Refining a minibinder against a Streptomyces terpene synthase

The target was a terpene synthase from Streptomyces boncukensis, possibly a single domain of the full protein. Its site was a mostly helical surface rich in leucines and aromatic side chains, with several arginines among them.

Target sequence: MSPDWRLRLLNNLRDYLSAYVTEAYYRRLNVVLPVENLLVHRRVCMAMEPSFDFIERVASGELADDARRALRPLADCTSDVLGAVNDVASYAREASHGDVHNLVMAFSREKGVTVTEAAQATVEFGNRRIRDLEFLTEQIHAHLPPDQRSMAEKFTENCRTWIRGYYEWALITHRFLVADH

The starting minibinder had 92 residues: MSEEEKEVKDFIKNLKEEMEKNPDKFEKFLEKEAKPFLGKDYEKYKEKFKNEKVREAFVDFLEIAAEVAIEMGVSYEEFLKLIFPPILAVLL

Predicted structure:
């Protein structure tokens, strides 16, 4: 892997660690972010960027800068789906501990609706981002040079399997969203 | 050098030595360190670490993560929590 890739991963890990500190600060102050701001914050504090760097190392190979830039909207869809799955699976536990970085809570506050309604809205959001990912896959890959298209296909397939595996992992770990009493 | 920095450096040194020599020893070493965070899911996904290319990728990732952890002064326990979310991206 190139020096540029190593530097990118290093900087993305620094951002991840910094977001971990920021999240603790927000929790202490009981600050709840608007949904749009929370989505950006979630991408960093869920280690999405280091994860995409790791996918390049293991699965796709190192993408050219233009291909990586073109895949950015697809990567963002992946991050949003994973965030929605995580937050629906963990809401009861996180709320009981005063954790404010949860999409269910953010939707409930923003829309003035019940937790059940907010959880449903979070699921619907995740499903919309899956459909966006499928649409973007077709558009992005068709516009890449053949050598980069092959790599982008592997990157995108890893994102799809990651989403599926994460859903299964979250269900097993969280016992299908049932609070562990 | 702090005790936490020494633990991170020792972890990486031992990991590289085990990874280069024996895949079963590498897996056993990771089971000790990773299983508390992954639970029974580690058993499901550990087969991917039998691939040398996957192990090399993981060691590359861990070396860079260790540099960041040392730079920012995080504990060994916090370092372990930082490295496992990205692993899920490829373990499924």
């Amino acid at each position: 892997m190139s020096p540029d890739w190593r530097l990118r991963l290093l900087n993305n890990l620094r951002d991840y660690l910094s977001a971990y500190v920021t999240e603790a600060y927000y929790r202490r102050l009981n600050v709840v972010l608007p949904v749009e701001n929370l989505l950006v914050h979630r991408r960093v504090c869920m280690a999405m960027e280091p994860s995409f760097d790791f996918i390049e190392r293991v699965a796709s190979g190192e993408l050219a800068d233009d291909a990586r830039r073109a895949l950015r909207p697809l990567a963002d869809c992946t991050s949003d789906v994973l965030g929605a799955v995580n937050d629906v699976a963990s809401y009861a536990r996180e709320a009981s501990h005063g954790d404010v970085h949860n999409l269910v809570m953010a939707f409930s506050r923003e829309k003035g609706v019940t937790v059940t309604e907010a959880a449903q809205a979070t699921v619907e959001f995740g499903n919309r981002r899956i459909r966006d990912l499928e649409f973007l896959t077709e558009q992005i890959h068709a516009h890449l040079p053949p050598d980069q298209r092959s790599m982008a296909e592997k990157f995108t397939e890893n994102c799809r399997t990651w989403i599926r595996g994460y859903y299964e992992w979250a269900l097993i770990t969280h016992r299908f969203l049932v609070a562990d009493h | 050098m702090s005790e936490e920095e020494k633990e991170v450096k020792d972890f990486i040194k031992n990991l590289k030595e085990e990874m280069e020599k024996n895949p079963d020893k590498f897996e056993k070493f990771l089971e000790k360190e990773a299983k508390p965070f992954l639970g029974k899911d580690y058993e499901k996904y550990k087969e991917k670490f039998k691939n040398e290319k996957v192990r090399e990728a993981f060691v590359d990732f861990l070396e860079i993560a260790a540099e960041v952890a040392i730079e920012m002064g995080v504990s060994y326990e916090e370092f372990l929590k930082l490295i496992f979310p990205p692993i899920l991206a490829v373990l499924l």

The binder met the site through its fourth and fifth helices. On the fourth, Phe61, Ile64 and Val68 covered a patch formed by target Leu9, Leu10, Leu13 and Leu17, while the binder's Asp60 and Glu71 paired with target arginines. The fifth helix lay over target residues including Tyr16, Phe54 and Trp162.

All structures and binding outcomes here were computed, not measured. Each step applied one or more replacements to the baseline, meaning the best design up to that point.

The first step was Y45W, and in its presence predicted binding appeared enhanced. Position 45 lay on the binder's third helix, where neither tyrosine nor tryptophan kept steady contact with the target. Elsewhere, binder Ala65 came to rest against target Leu13. The larger ring may have adjusted the binder's own packing, but the contacts did not establish a cause. Y45W was carried forward.

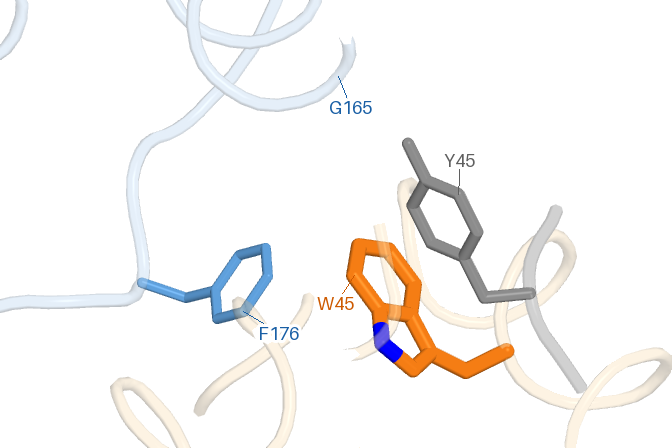
Y45W near target Gly165 and Phe176, with the old side chain in gray, the new one in orange and target residues in blue. Here and below, any dashes link polar atoms that lie close in one sampled model; some don't hold up in repeat predictions, and the text doesn't count them.

For D60E/M72F, both on the fourth helix, the predicted binding outlook was positive. Binder Glu60 kept the aspartate's salt bridge to target Arg57 and, being one carbon longer, also reached Trp5. Binder Phe72 retained the methionine's contacts with target Leu17 and Ser18 and added Arg14, whose long side chain can lie along an aromatic ring. Either replacement could have supplied the gain, and both joined the baseline.

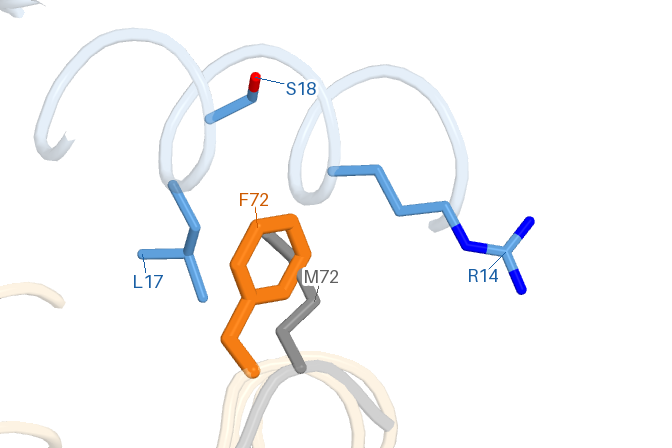
M72F with target Arg14, Leu17 and Ser18.

E71L/V74M yielded a binder predicted to grip less firmly than the baseline. Binder Glu71 had formed a salt bridge with target Arg14, whereas leucine found no lasting partner. In the following loop, Met74 lay against target Leu17, which valine had only grazed. Binder Glu60 also reached target Met1 and binder Glu63 paired with target Arg6, while binder Leu82 left target Leu17. The missing salt bridge was a plausible cost, though neither replacement was tested alone. Both were dropped.

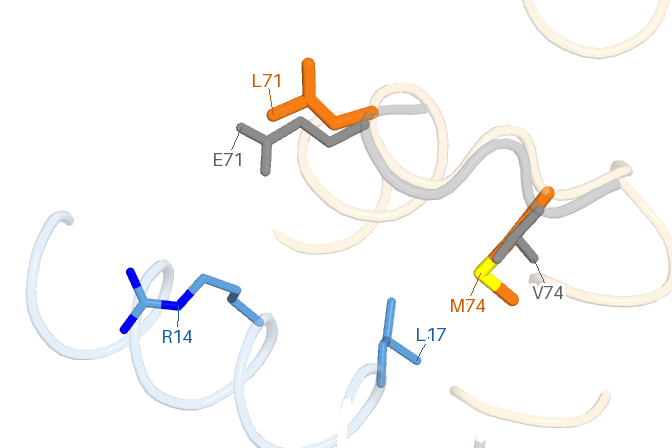
E71L/V74M with target Arg14 and Leu17.

With P86I, modelled binding appeared diminished. On the fifth helix, proline had touched target Ala47, and isoleucine extended this to Tyr16, Pro50 and Ser51. Binder Ala89 also gained target Trp162. On the fourth helix, however, Ala57 lost target Val58 and Ala65 lost target Leu13. The branched side chain may have improved its own surroundings while unseating the neighboring helix, and proline was retained.

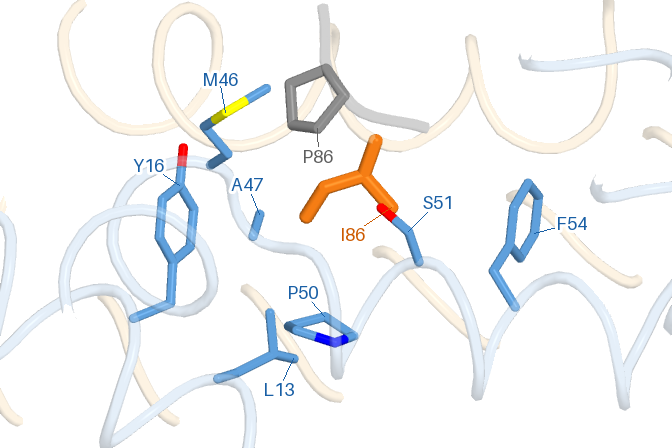
P86I among target residues including Tyr16, Ala47, Pro50 and Ser51.

The computed outlook for L92R was neutral. Leucine at the binder's C-terminus had rested on target Gly165 and Tyr166, and arginine kept only Tyr166. A chain end probably left room for the charge to stay in water. With no clear gain, the baseline stood.

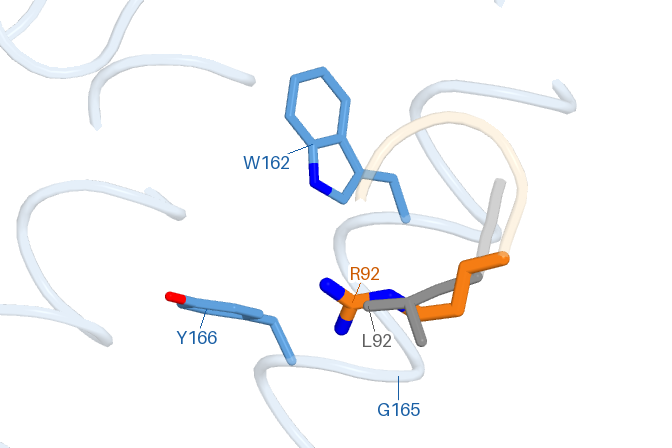
L92R with target Trp162, Gly165 and Tyr166.

A57S/V90I produced a binder expected to hold the target far less firmly. Binder Ser57 made a hydrogen bond to target Arg57 but gave up alanine's contacts with Phe54 and Val58. On the fifth helix, Val90 had nestled among target Ser51, Phe54, Ile55 and Trp162, with a backbone hydrogen bond to Asn158. Isoleucine kept Phe54 and Ile55 and reached Val58, but lost the rest. Added polarity at one position or added bulk at the other could have been responsible, and neither was kept.

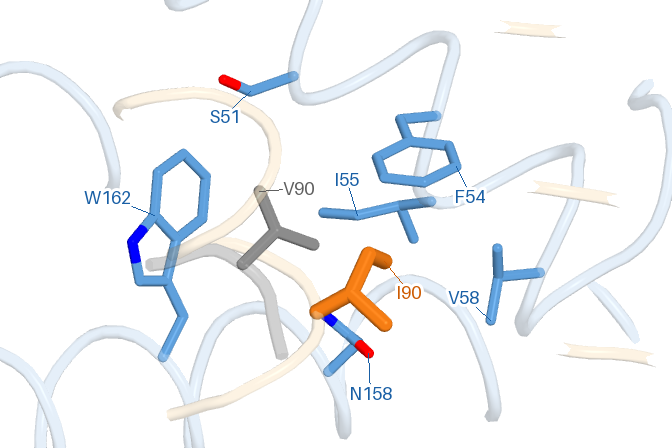
V90I with target Ser51, Phe54, Ile55, Val58, Asn158 and Trp162.

In the presence of A57Y, predicted binding was weaker. The binder's tyrosine still touched target Arg57 and Val58 but, like serine before it, lost Phe54. This suggested that a small nonpolar side chain best let the fourth helix approach that ring, so alanine stayed.

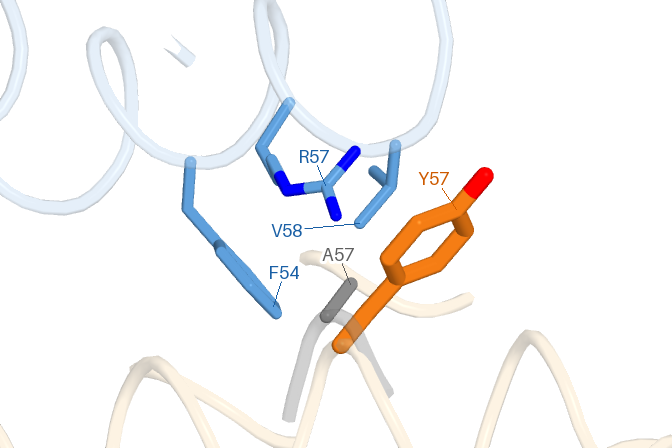
A57Y with target Phe54, Arg57 and Val58.

For V90R, the predicted outlook was strongly negative. Arginine lost all of valine's contacts and instead hydrogen-bonded to the backbone of target Met46, while binder Leu92 left target Gly165. A long, charged side chain seemed unable to occupy the largely hydrophobic pocket. Together with the isoleucine model, this pointed to a close fit around valine, which was retained.

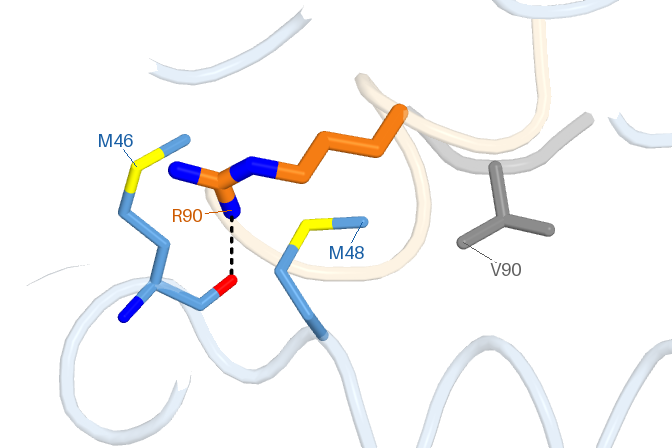
V90R with target Met46 and Met48, shown with the old binder laid onto the new pose.

L91M/L92R gave a modelled grip about as firm as the baseline's. At the end of the fifth helix, methionine touched target Phe54 and Val58 just as leucine had, consistent with their similar size and hydrophobicity. Binder Arg92 this time only brushed target Thr161 and Gly165, and binder Ile64 lost target Trp5. The tail appeared tolerant, but the pair was not adopted.

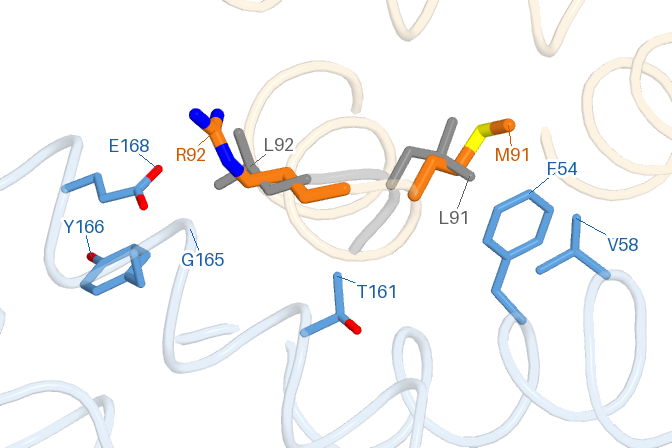
L91M/L92R among target residues including Phe54, Val58, Thr161, Gly165 and Tyr166.

With N22D, computed binding appeared unaffected. This binder loop position stayed clear of the target as either asparagine or aspartate, so the new charge presumably had nothing there to attract or repel. The baseline was unchanged.

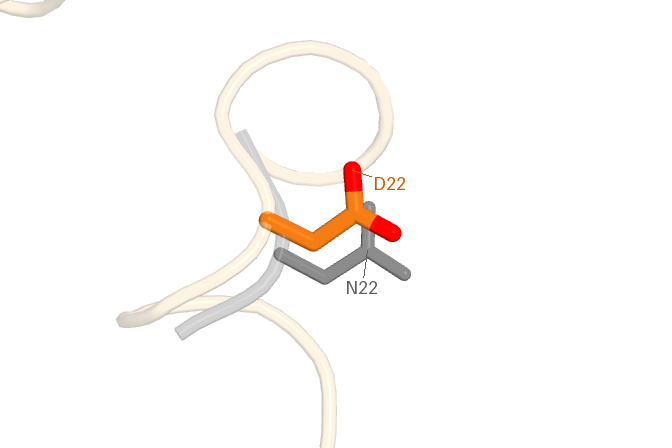
N22D, with no target residue close enough to be drawn.

The predicted outlook for V54F was negative. The binder's Val54, on the fourth helix, had scarcely reached target Val58, and the new ring lay against both that residue and the target's own Phe54. Further along the helix, binder Ala57, Ile64 and Ala65 lost target Val58, Trp5 and Leu13, respectively. The ring may have propped the helix away from the surface, and it was discarded.

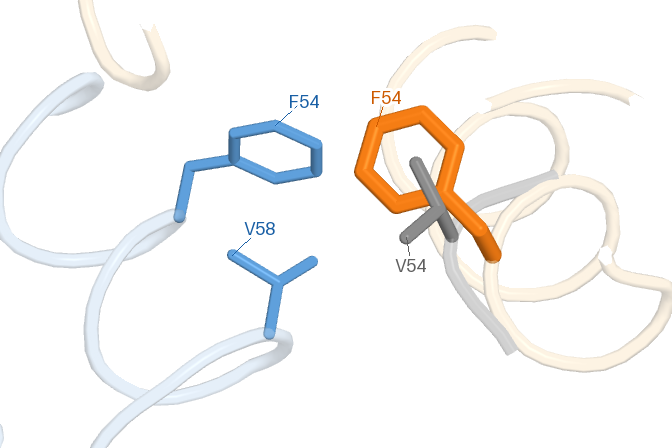
Binder V54F with target Phe54 and Val58.

I83L yielded a binder with a weaker predicted hold. On the fifth helix, leucine kept isoleucine's contact with target Tyr16 and added Leu13, while binder Phe79 reached target Tyr16 and Leu17. In exchange, binder Ala65 lost target Leu13, and binder Val68 and Leu82 both lost target Leu17. Merely moving a branch point apparently rearranged the packing over the leucine patch, so isoleucine remained.

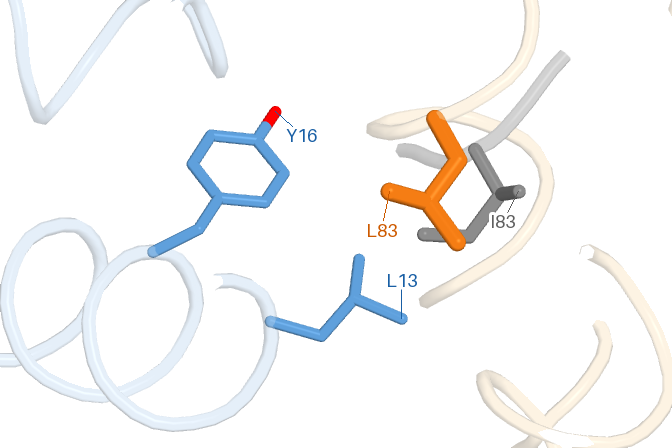
I83L with target Leu13 and Tyr16.

In the presence of F61Q, modelled binding appeared greatly diminished. Binder Phe61 had lain against target Leu9, Pro50 and Phe54. Glutamine still touched Leu9 and Phe54 and hydrogen-bonded to the Pro50 backbone. Binder Ile64 traded target Trp5 for Leu13, and binder Ala57 lost target Val58. Burying an amide costs its interactions with water, and the new bond probably could not repay both that and the loss of the ring. Phenylalanine was kept.

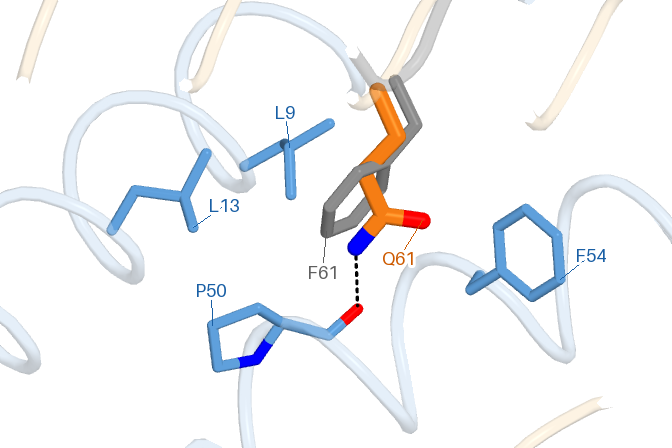
F61Q with target Leu9, Leu13, Pro50 and Phe54.

For F58Y, the computed outlook was sharply negative. Binder Phe58, on the fourth helix, had only skimmed target Phe54. Tyrosine engaged it more fully, but binder Ile64 and Ala65 lost target Trp5 and Leu13. The added hydroxyl may have been hard to accommodate in nonpolar surroundings, although the contacts hardly explained so large a drop. The replacement was set aside.

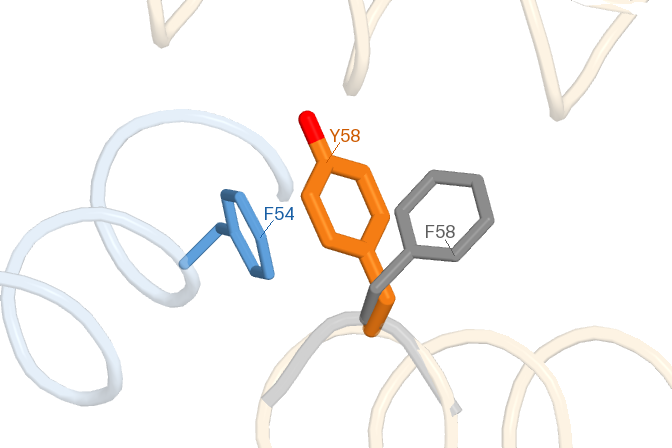
Binder F58Y with target Phe54.

L82Q left a binder predicted to grip far less firmly. On the fifth helix, glutamine preserved leucine's backbone hydrogen bond to target Tyr16 and its contact with Tyr20, but lost Leu17. Binder Phe79 gained target Tyr16 and Leu17, binder Ile87 gained target Ser51, and binder Ala65 lost target Leu13. Since the hydrogen bond survived, the hydrophobic side chain itself seemed to matter, and leucine stayed.

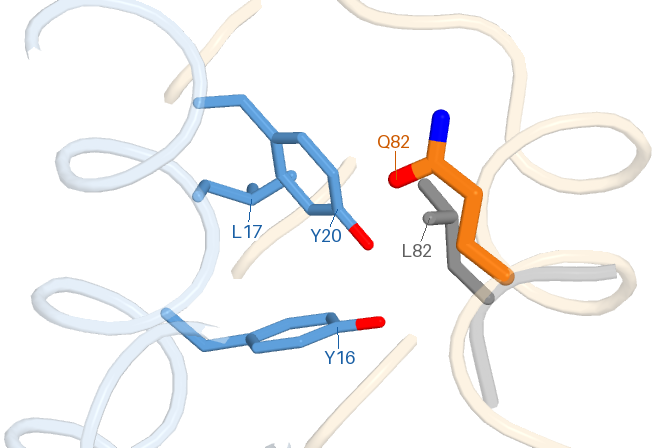
L82Q with target Tyr16, Leu17 and Tyr20.

With A89F, predicted binding was reduced. Alanine on the fifth helix had touched target Tyr166. Phenylalanine kept that contact and added Trp169, while binder Val54 gained target Val58. The contacts did not account for this outcome, though crowding among the rings was possible. Alanine was retained.

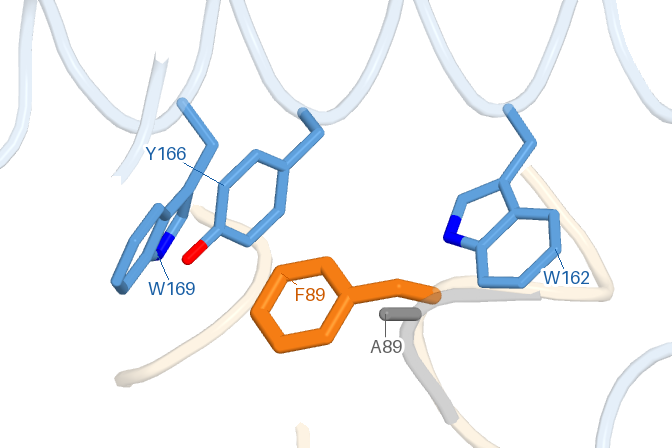
A89F with target Trp162, Tyr166 and Trp169.

The modelled outlook for F72H was negative. Binder Phe72 had spanned target Arg14, Leu17 and Ser18, whereas histidine held only Leu17, and binder Ala65 again lost target Leu13. The smaller, more polar ring probably covered this surface less well, and it was not kept.

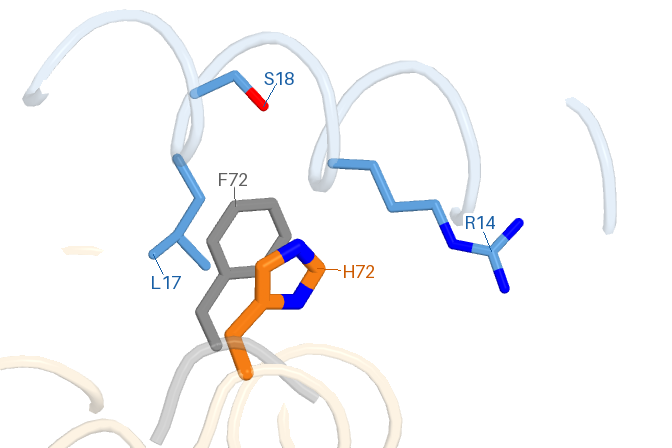
F72H with target Arg14, Leu17 and Ser18.

The best design overall carried Y45W/D60E/M72F. It was predicted to bind far better than the start, and its interface was modelled with confidence.

Final sequence: MSEEEKEVKDFIKNLKEEMEKNPDKFEKFLEKEAKPFLGKDYEKWKEKFKNEKVREAFVEFLEIAAEVAIEFGVSYEEFLKLIFPPILAVLL

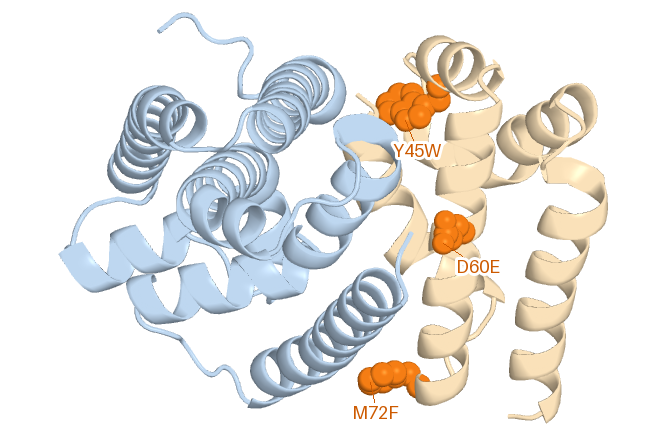
The final complex, with the target in pale blue, the binder in pale orange and side chains that differed from the start as orange spheres.

For this target, the predictions favored a closely fitted hydrophobic face. Binder Phe61, Ile64, Ala65, Val68 and Leu82 covered the target's leucine patch, with isoleucine preferred at 83 and phenylalanine over histidine at 72. Compact Val90 filled the pocket by target Phe54, Ile55 and Trp162. At the edges, the best model paired binder Glu60 with target Arg57 and binder Glu71 with target Arg14. Tryptophan was favored at binder position 45 despite having no steady contact, while positions 22, 91 and 92 tolerated the replacements tried.

The predictions argued against added polarity at binder positions 58, 61, 82 and 90, and against added bulk at 54, 57, 86 and 89. They favored keeping both helices seated together over winning extra contacts for any single side chain.